User: The target is a DinB-like domain-containing protein: MSLAESIFTEFDIQAPITRIFLERLPESKLTWRPHERSMTAGQLAFHLARVPGGVVQAVQQNPVQAPEFAMETQPTSVGEILETFDRSVVTVRKVLLAYNDDSMRETWRLMRGDEELLAIPRMQFLRDIMLNHWYQHRGQFSVYLRMLDVAVPASWGPSADERDPGQGFRWVHRPALVA
The starting design is a 68-residue minibinder: MSEKERGQLRFMMDMLATLVAQGAVVLSNSPQTKAAKRFFEDYLDQAREEGDEEIAEELEEFLEQYFS

The predicted pose of the binder on its target:
Amino acid sequence: MSLAESIFTEFDIQAPITRIFLERLPESKLTWRPHERSMTAGQLAFHLARVPGGVVQAVQQNPVQAPEFAMETQPTSVGEILETFDRSVVTVRKVLLAYNDDSMRETWRLMRGDEELLAIPRMQFLRDIMLNHWYQHRGQFSVYLRMLDVAVPASWGPSADERDPGQGFRWVHRPALVA
Amino acid sequence: MSEKERGQLRFMMDMLATLVAQGAVVLSNSPQTKAAKRFFEDYLDQAREEGDEEIAEELEEFLEQYFS
Repeated sequence: MSLAESIFTEFDIQAPITRIFLERLPESKLTWRPHERSMTAGQLAFHLARVPGGVVQAVQQNPVQAPEFAMETQPTSVGEILETFDRSVVTVRKVLLAYNDDSMRETWRLMRGDEELLAIPRMQFLRDIMLNHWYQHRGQFSVYLRMLDVAVPASWGPSADERDPGQGFRWVHRPALVA
Repeated sequence: MSEKERGQLRFMMDMLATLVAQGAVVLSNSPQTKAAKRFFEDYLDQAREEGDEEIAEELEEFLEQYFS
């Protein structure tokens, strides 16, 4: 299994789970926020939708100028969020699976003009930002859903509302379901 | 500072913090660390000049935490 296939396999298992979280956001709560210094629920959901596709596109450019992948948009509908997420998933599959191990190990460089801000293996950036950072925000979003009195999906384990993540939560094995 | 610039800046701070926490980046005396510090210091100067108190405070705390 290539490095790109390994990262993609993890993403492909997790993407349906993230979609379930996004589907739970009530349309009327897009601008709700838990605190004046926090993102709105719509902004956080849109961030979850855009980050995977945006990050994988950003690493196609090497070197890349720092401002090219910022996320700042307030969405106007849940439909917009879900459409963006579905495009993000397609983009990850298309771009990520085109990489071989040499390109995954290549140092990716983030620049400001001719100054280098960051130099990191492409695979490390994908793991830490496309996956780990994304999971952190999904965890954050679960608290938003709880505060909105919305049932929280299971993910890396059960929630108080749901013990089985359904068909979308698959590691590398089929869960033994007890009826 | 524009809404776009604030979003870019907040994402850049969040990204760097994540990479440090994951052990992917070690902040040191390297040229990259110094350039990153200047990047955020330049935005702090801009935020102060424009009276953008919220982002200026965020940048001050970020610089103190990671680049002090």
How does it sit?

Expert: All structures and binding outcomes here are computed rather than measured. The binder's first helix lays F11, M15 and L19 across a largely hydrophobic surface that includes target F69, F125 and I129. Its second helix meets the target's strand residues R112 and E115 to L117, and its third reaches target R37.

User: What does L19→F do?

Expert: The mutant ranks far worse. In the first helix, L19 nestles among target L118, I120, F125, D128 and I129. With phenylalanine, no reliable binding mode emerges, suggesting that the ring is too bulky there.

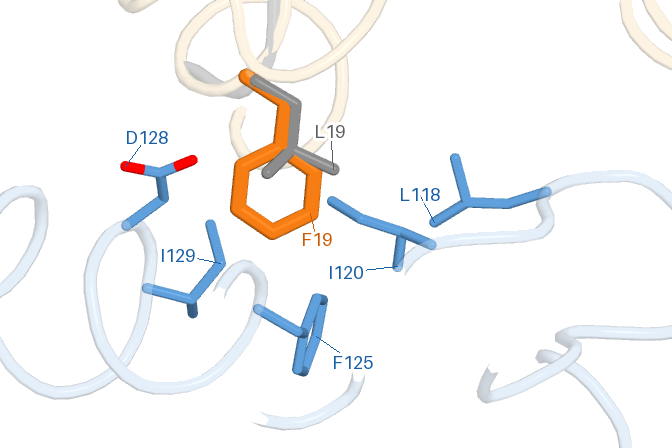
L19→F overlaid on the parent's pose, with the old side chain gray, the new one orange, and target L118, I120, F125, D128 and I129 blue. Throughout, dashed lines are the polar contacts of just the one model drawn; the discussion ignores those that don't recur across predictions.

User: And L19→F/E57→S?

Expert: Predicted affinity is again far lower, and the placement uncertain. Serine cannot keep the third helix's salt bridge from E57 to target R37, but L19→F alone already causes a large drop.

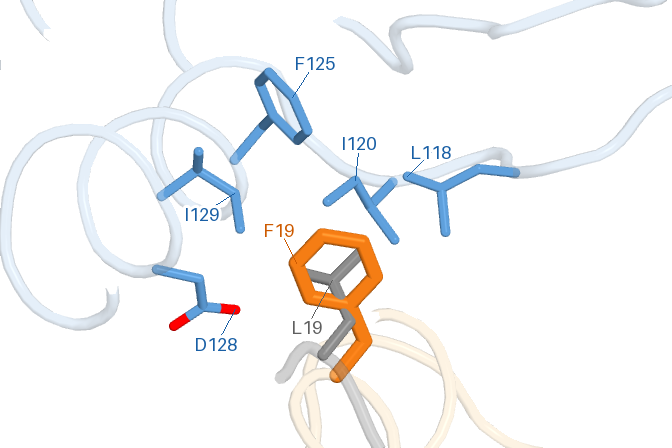
L19→F among target L118, I120, F125, D128 and I129.

User: What about A24→S?

Expert: It is a better predicted binder and becomes the parent sequence. This loop alanine simply rests against target Q124, whereas serine hydrogen-bonds to both Q124 and D128. A small hydroxyl seems well suited to this polar edge.

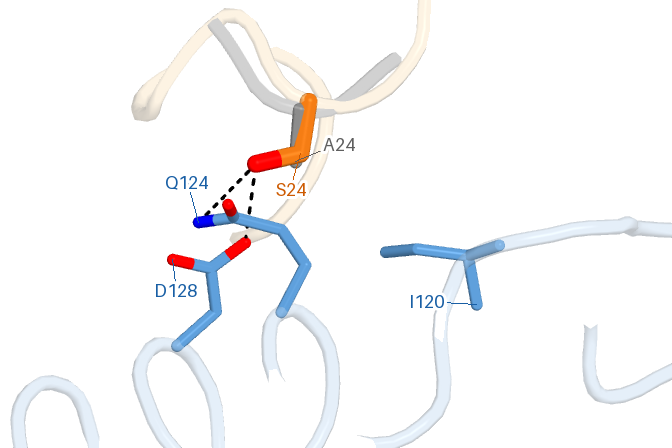
A24→S beside target I120, Q124 and D128.

User: How does M15→W/A35→V fare?

Expert: It greatly underperforms in silico. In the parent, first-helix M15 touches target L118, F125 and I129, and second-helix A35 touches target E115. The mutant cannot be placed with confidence. Either larger side chain might crowd the interface.

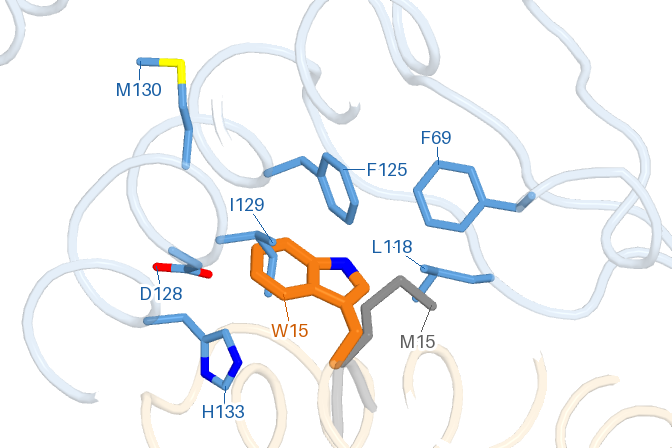
M15→W overlaid on the parent's pose, near target F69, L118, F125 and I129.

User: What happens with S28→N/Q32→N?

Expert: Predicted affinity is higher, and both edits join the parent sequence. Loop position 28 makes no lasting target contact with either residue. In the second helix, N32 keeps glutamine's hydrogen bond to target E116, while its packing shifts from target L117 and L118 to E116 and L117. The shorter amide may fit more neatly, but neither edit can be credited alone.

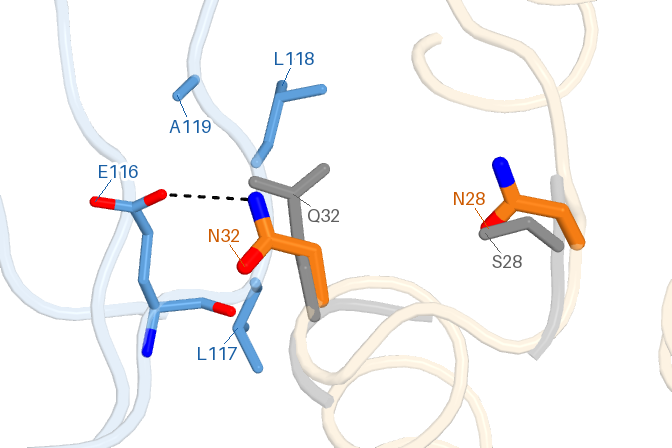
S28→N/Q32→N with target E116, L117, L118 and A119.

User: And E5→L?

Expert: This mutant outperforms the parent sequence in silico and replaces it. Early in the first helix, E5 has no stable partner on the target, while leucine leans on target P67. Binder F39 and Y43 also reach that proline and binder F11 meets target A70, although binder Q8 loses its hydrogen bond to the proline's backbone. A hydrophobic cluster around P67 plausibly explains the gain.

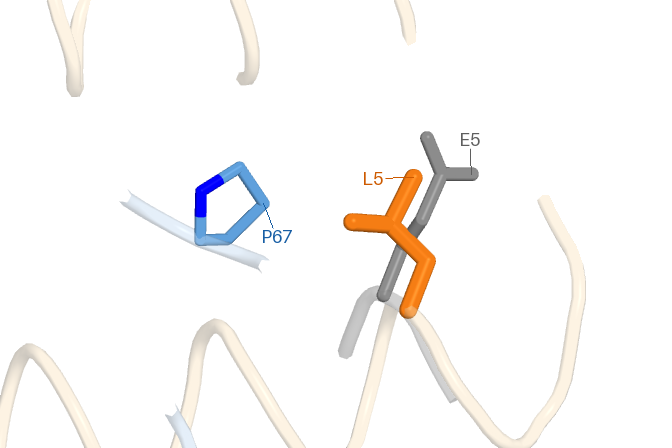
E5→L beside target P67.

User: What does Y43→L do?

Expert: It makes a much poorer predicted binder. The second-helix tyrosine touches target P67, but leucine holds no contact. Binder L5, F11 and M12 also lose target P67, A70 and A66, respectively, so the ring's reach may support this whole patch.

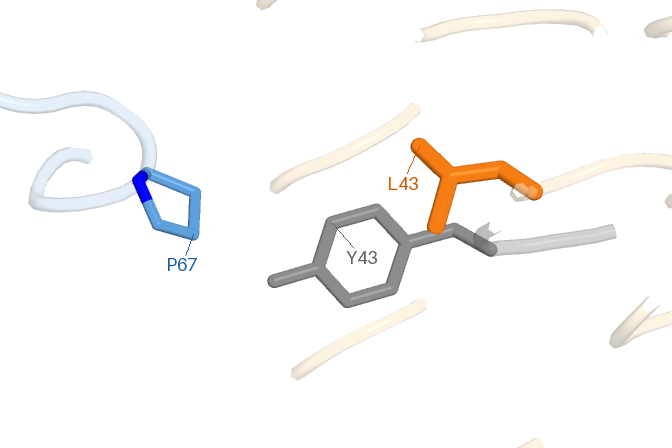
Y43→L with target P67.

User: How about M15→I/S24→R?

Expert: The pair is predicted to be strongly deleterious. Isoleucine keeps methionine's contacts with target F69 and F125 but misses I129. Arginine trades serine's hydrogen bonds to target Q124 and D128 for packing and a salt bridge with D128, and binder Q22 loses its hydrogen bond to target N132. Either poorer hydrophobic filling or a disturbed polar network could be responsible.

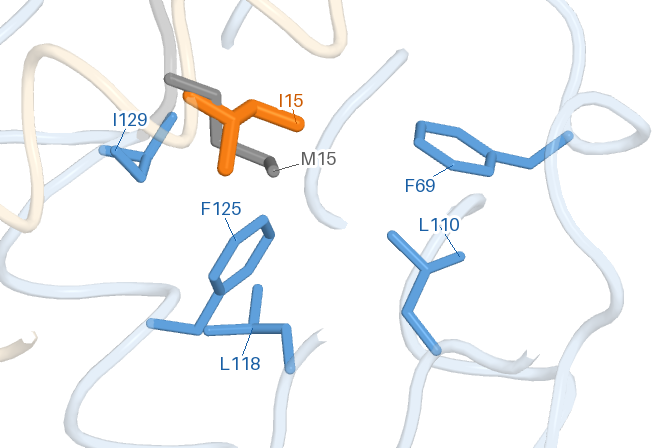
M15→I near target F69, F125 and I129.

User: And Q22→R/N32→T?

Expert: It ranks about the same, so the parent sequence stays. First-helix Q22 hydrogen-bonds to target N132 and the backbone of D128; arginine instead forms a salt bridge with D128, perhaps an even exchange. Threonine preserves asparagine's contacts with target E116 and L117.

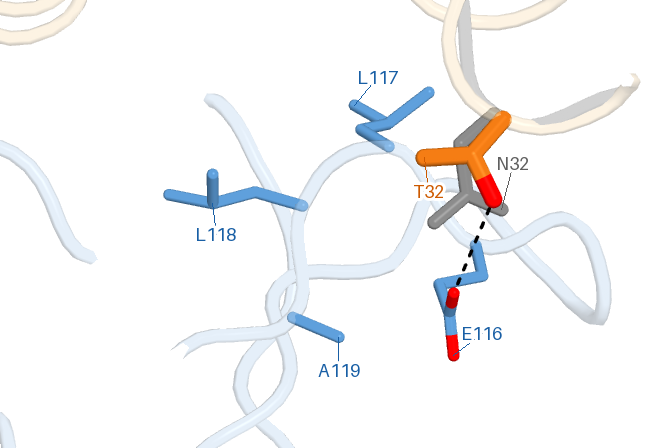
N32→T alongside target E116 to A119.

User: What comes of V25→A/A35→T?

Expert: Predicted affinity is much lower. Loop residue V25 sits against target L118, which alanine only grazes. Threonine extends position 35's contacts from target E115 to E116 and L117, while binder L5 loses target P67 and binder F11 loses target H47 and A70. Lost loop packing or added bulk at 35 may shift the binder.

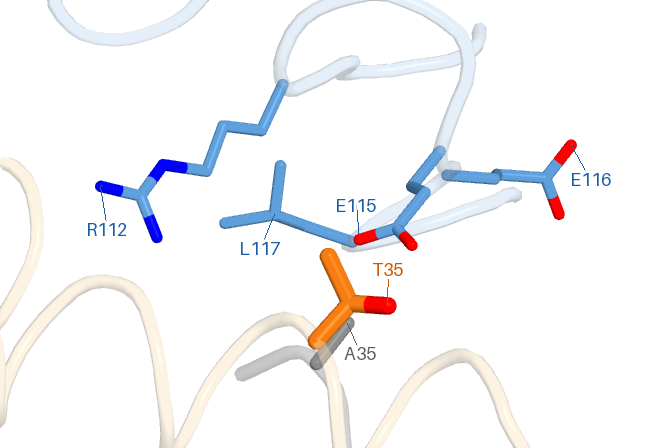
A35→T near target R112, E115, E116 and L117.

User: What about T18→L/F39→Q?

Expert: This mutant ranks far worse, with no dependable pose. In the parent, first-helix T18 touches target I129 and hydrogen-bonds to H133, while second-helix F39 contacts target A66, P67, R112 and L117. Losing the hydroxyl, the ring or both could account for the drop.

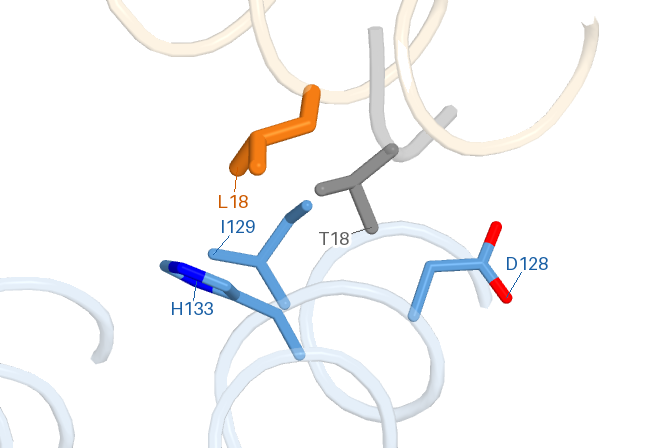
T18→L beside target D128, I129 and H133.

User: And K4→E?

Expert: It is a poorer predicted binder. First-helix K4 lies against target E72, whereas glutamate contacts target A70, possibly repelled by E72's like charge. Binder F11 also loses target A70, and binder M12 and M15 lose target F69.

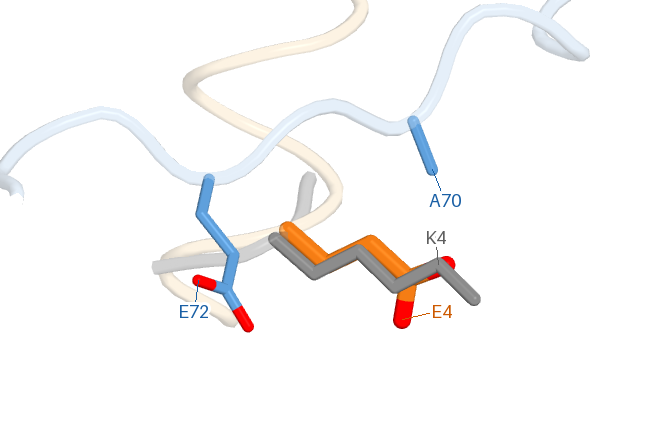
K4→E with target A70 and E72.

User: How does F11→Y/E61→Q do?

Expert: It underperforms by a wide margin in silico. F11 sits among target H47, F69, A70 and M71, and third-helix E61 forms a salt bridge with target R37. The mutant's placement is unreliable, so burying a hydroxyl and removing a charge are only possible causes.

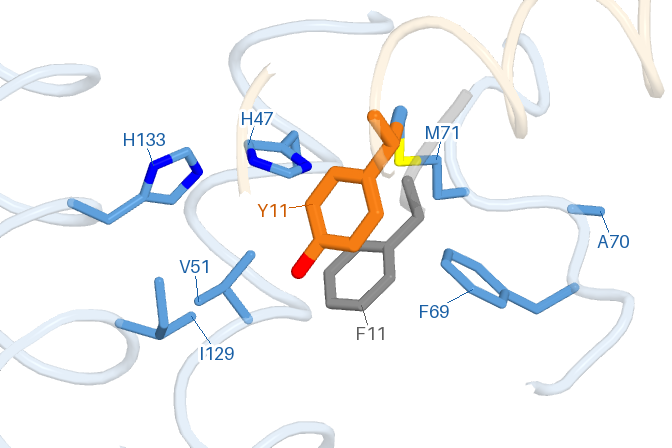
F11→Y among target H47, V51, F69, A70 and M71.

User: What does N32→S do?

Expert: The edit is predicted to be neutral and is not kept. Serine gives up asparagine's packing against target E116 and L117 but hydrogen-bonds to both the side chain and backbone of E116, which may compensate.

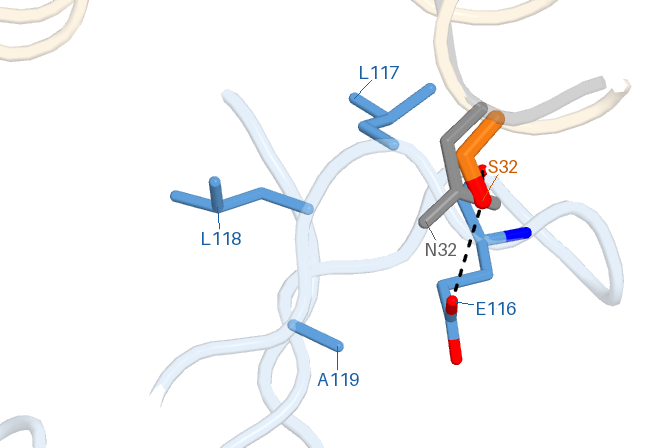
N32→S alongside target E116 to A119.

User: And L5→D/L19→P?

Expert: Predicted affinity is far lower, and no convincing complex forms. The edits remove one leucine from target P67 and another from target L118, F125, D128 and I129. Aspartate probably suits the nonpolar contact poorly, and proline may distort the first helix.

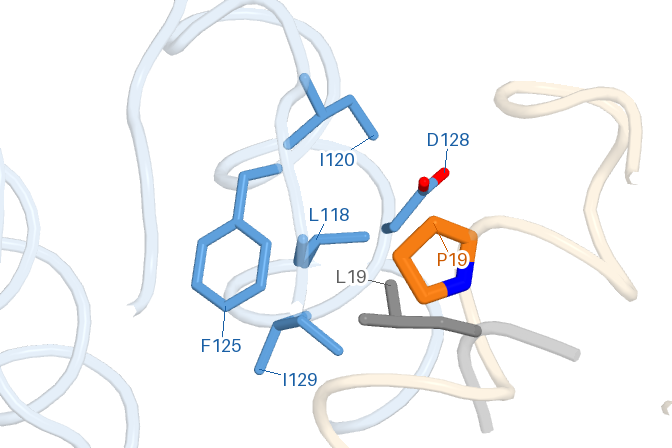
L19→P among target L118, I120, F125, D128 and I129.

User: What about Q22→K/N32→W?

Expert: It ranks much worse and has no trustworthy pose. The parent's two amides hydrogen-bond to target D128, N132 and E116. Since position 22 accommodates arginine in an earlier mutant, the bulky tryptophan is the likelier cause, though it is not tested alone.

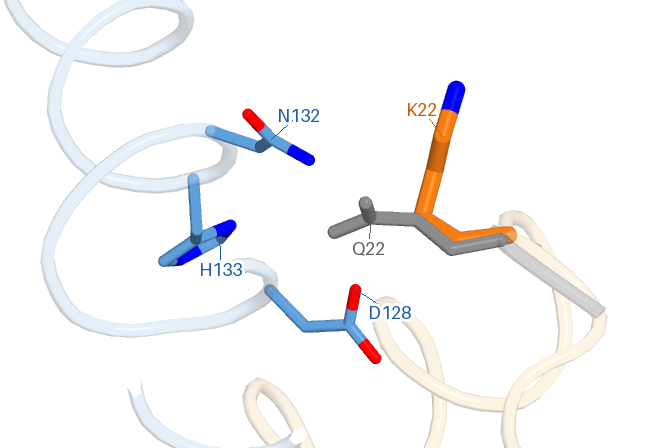
Q22→K overlaid on the parent's pose, near target D128, N132 and H133.

User: How does Q22→S compare?

Expert: Predicted affinity is essentially unchanged, and the parent sequence stands. Serine hydrogen-bonds to target D128 but drops glutamine's contacts with target N132, suggesting that those are dispensable.

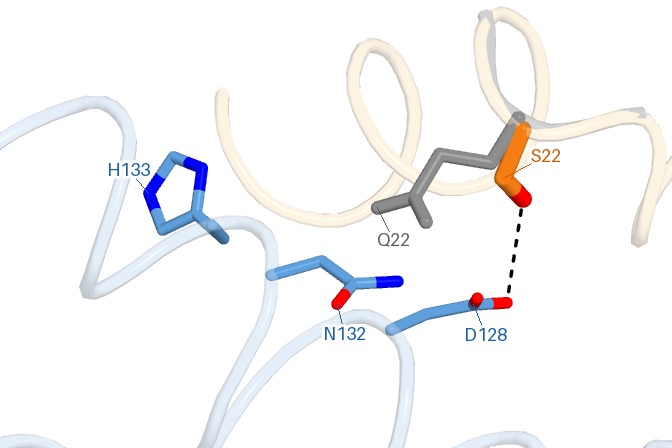
Q22→S beside target D128, N132 and H133.

User: And Q8→R/Q22→E?

Expert: The mutant is a far poorer predicted binder, with its position unresolved. First-helix Q8 fits against target P67 and A70, where arginine may be too large. Glutamate at 22 would put a negative charge beside target D128 in place of a hydrogen-bond donor. Either could matter.

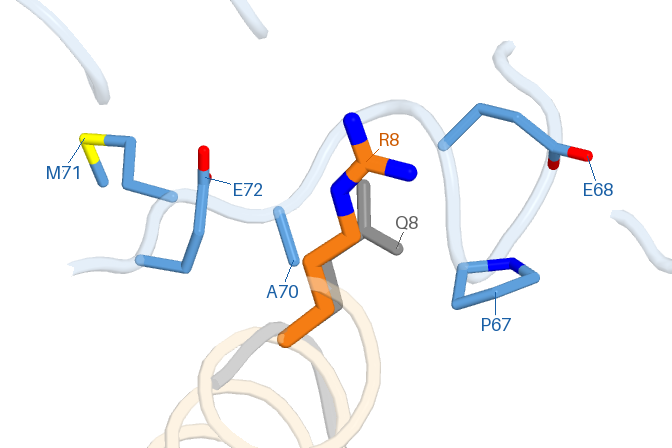
Q8→R overlaid on the parent's pose, near target P67, E68, A70 and E72.

User: Which design ranks best overall?

Expert: The one carrying E5→L/A24→S/S28→N/Q32→N, which ranks far better than the start: MSEKLRGQLRFMMDMLATLVAQGSVVLNNSPNTKAAKRFFEDYLDQAREEGDEEIAEELEEFLEQYFS

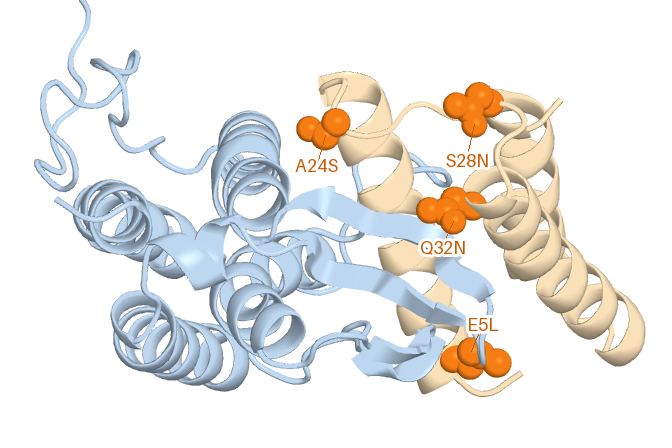
The final complex, with the target pale blue, the binder pale orange and the side chains that differ from the start as orange spheres.

User: What does this target want from a binder?

Expert: The predictions favor a hydrophobic first-helix face, with binder F11, M15 and L19 covering target F69, F125 and I129, and binder L5, F39 and Y43 gathered around target P67. Around this core, they favor serine at 24 for target Q124 and D128, a small polar residue at 32 for target E116, and lysine over glutamate at 4. Position 22 accepts glutamine, serine or arginine, each engaging target D128. The best design also retains T18, V25 and A35, along with salt bridges to target R37, R112 and E115, though their individual worth is untested.

The clearest things to avoid are phenylalanine at 19 and leucine at 43. Paired edits also caution, less decisively, against tyrosine at 11, bulk at 15, 24, 32 or 35, proline within the first helix, and an acid facing target D128.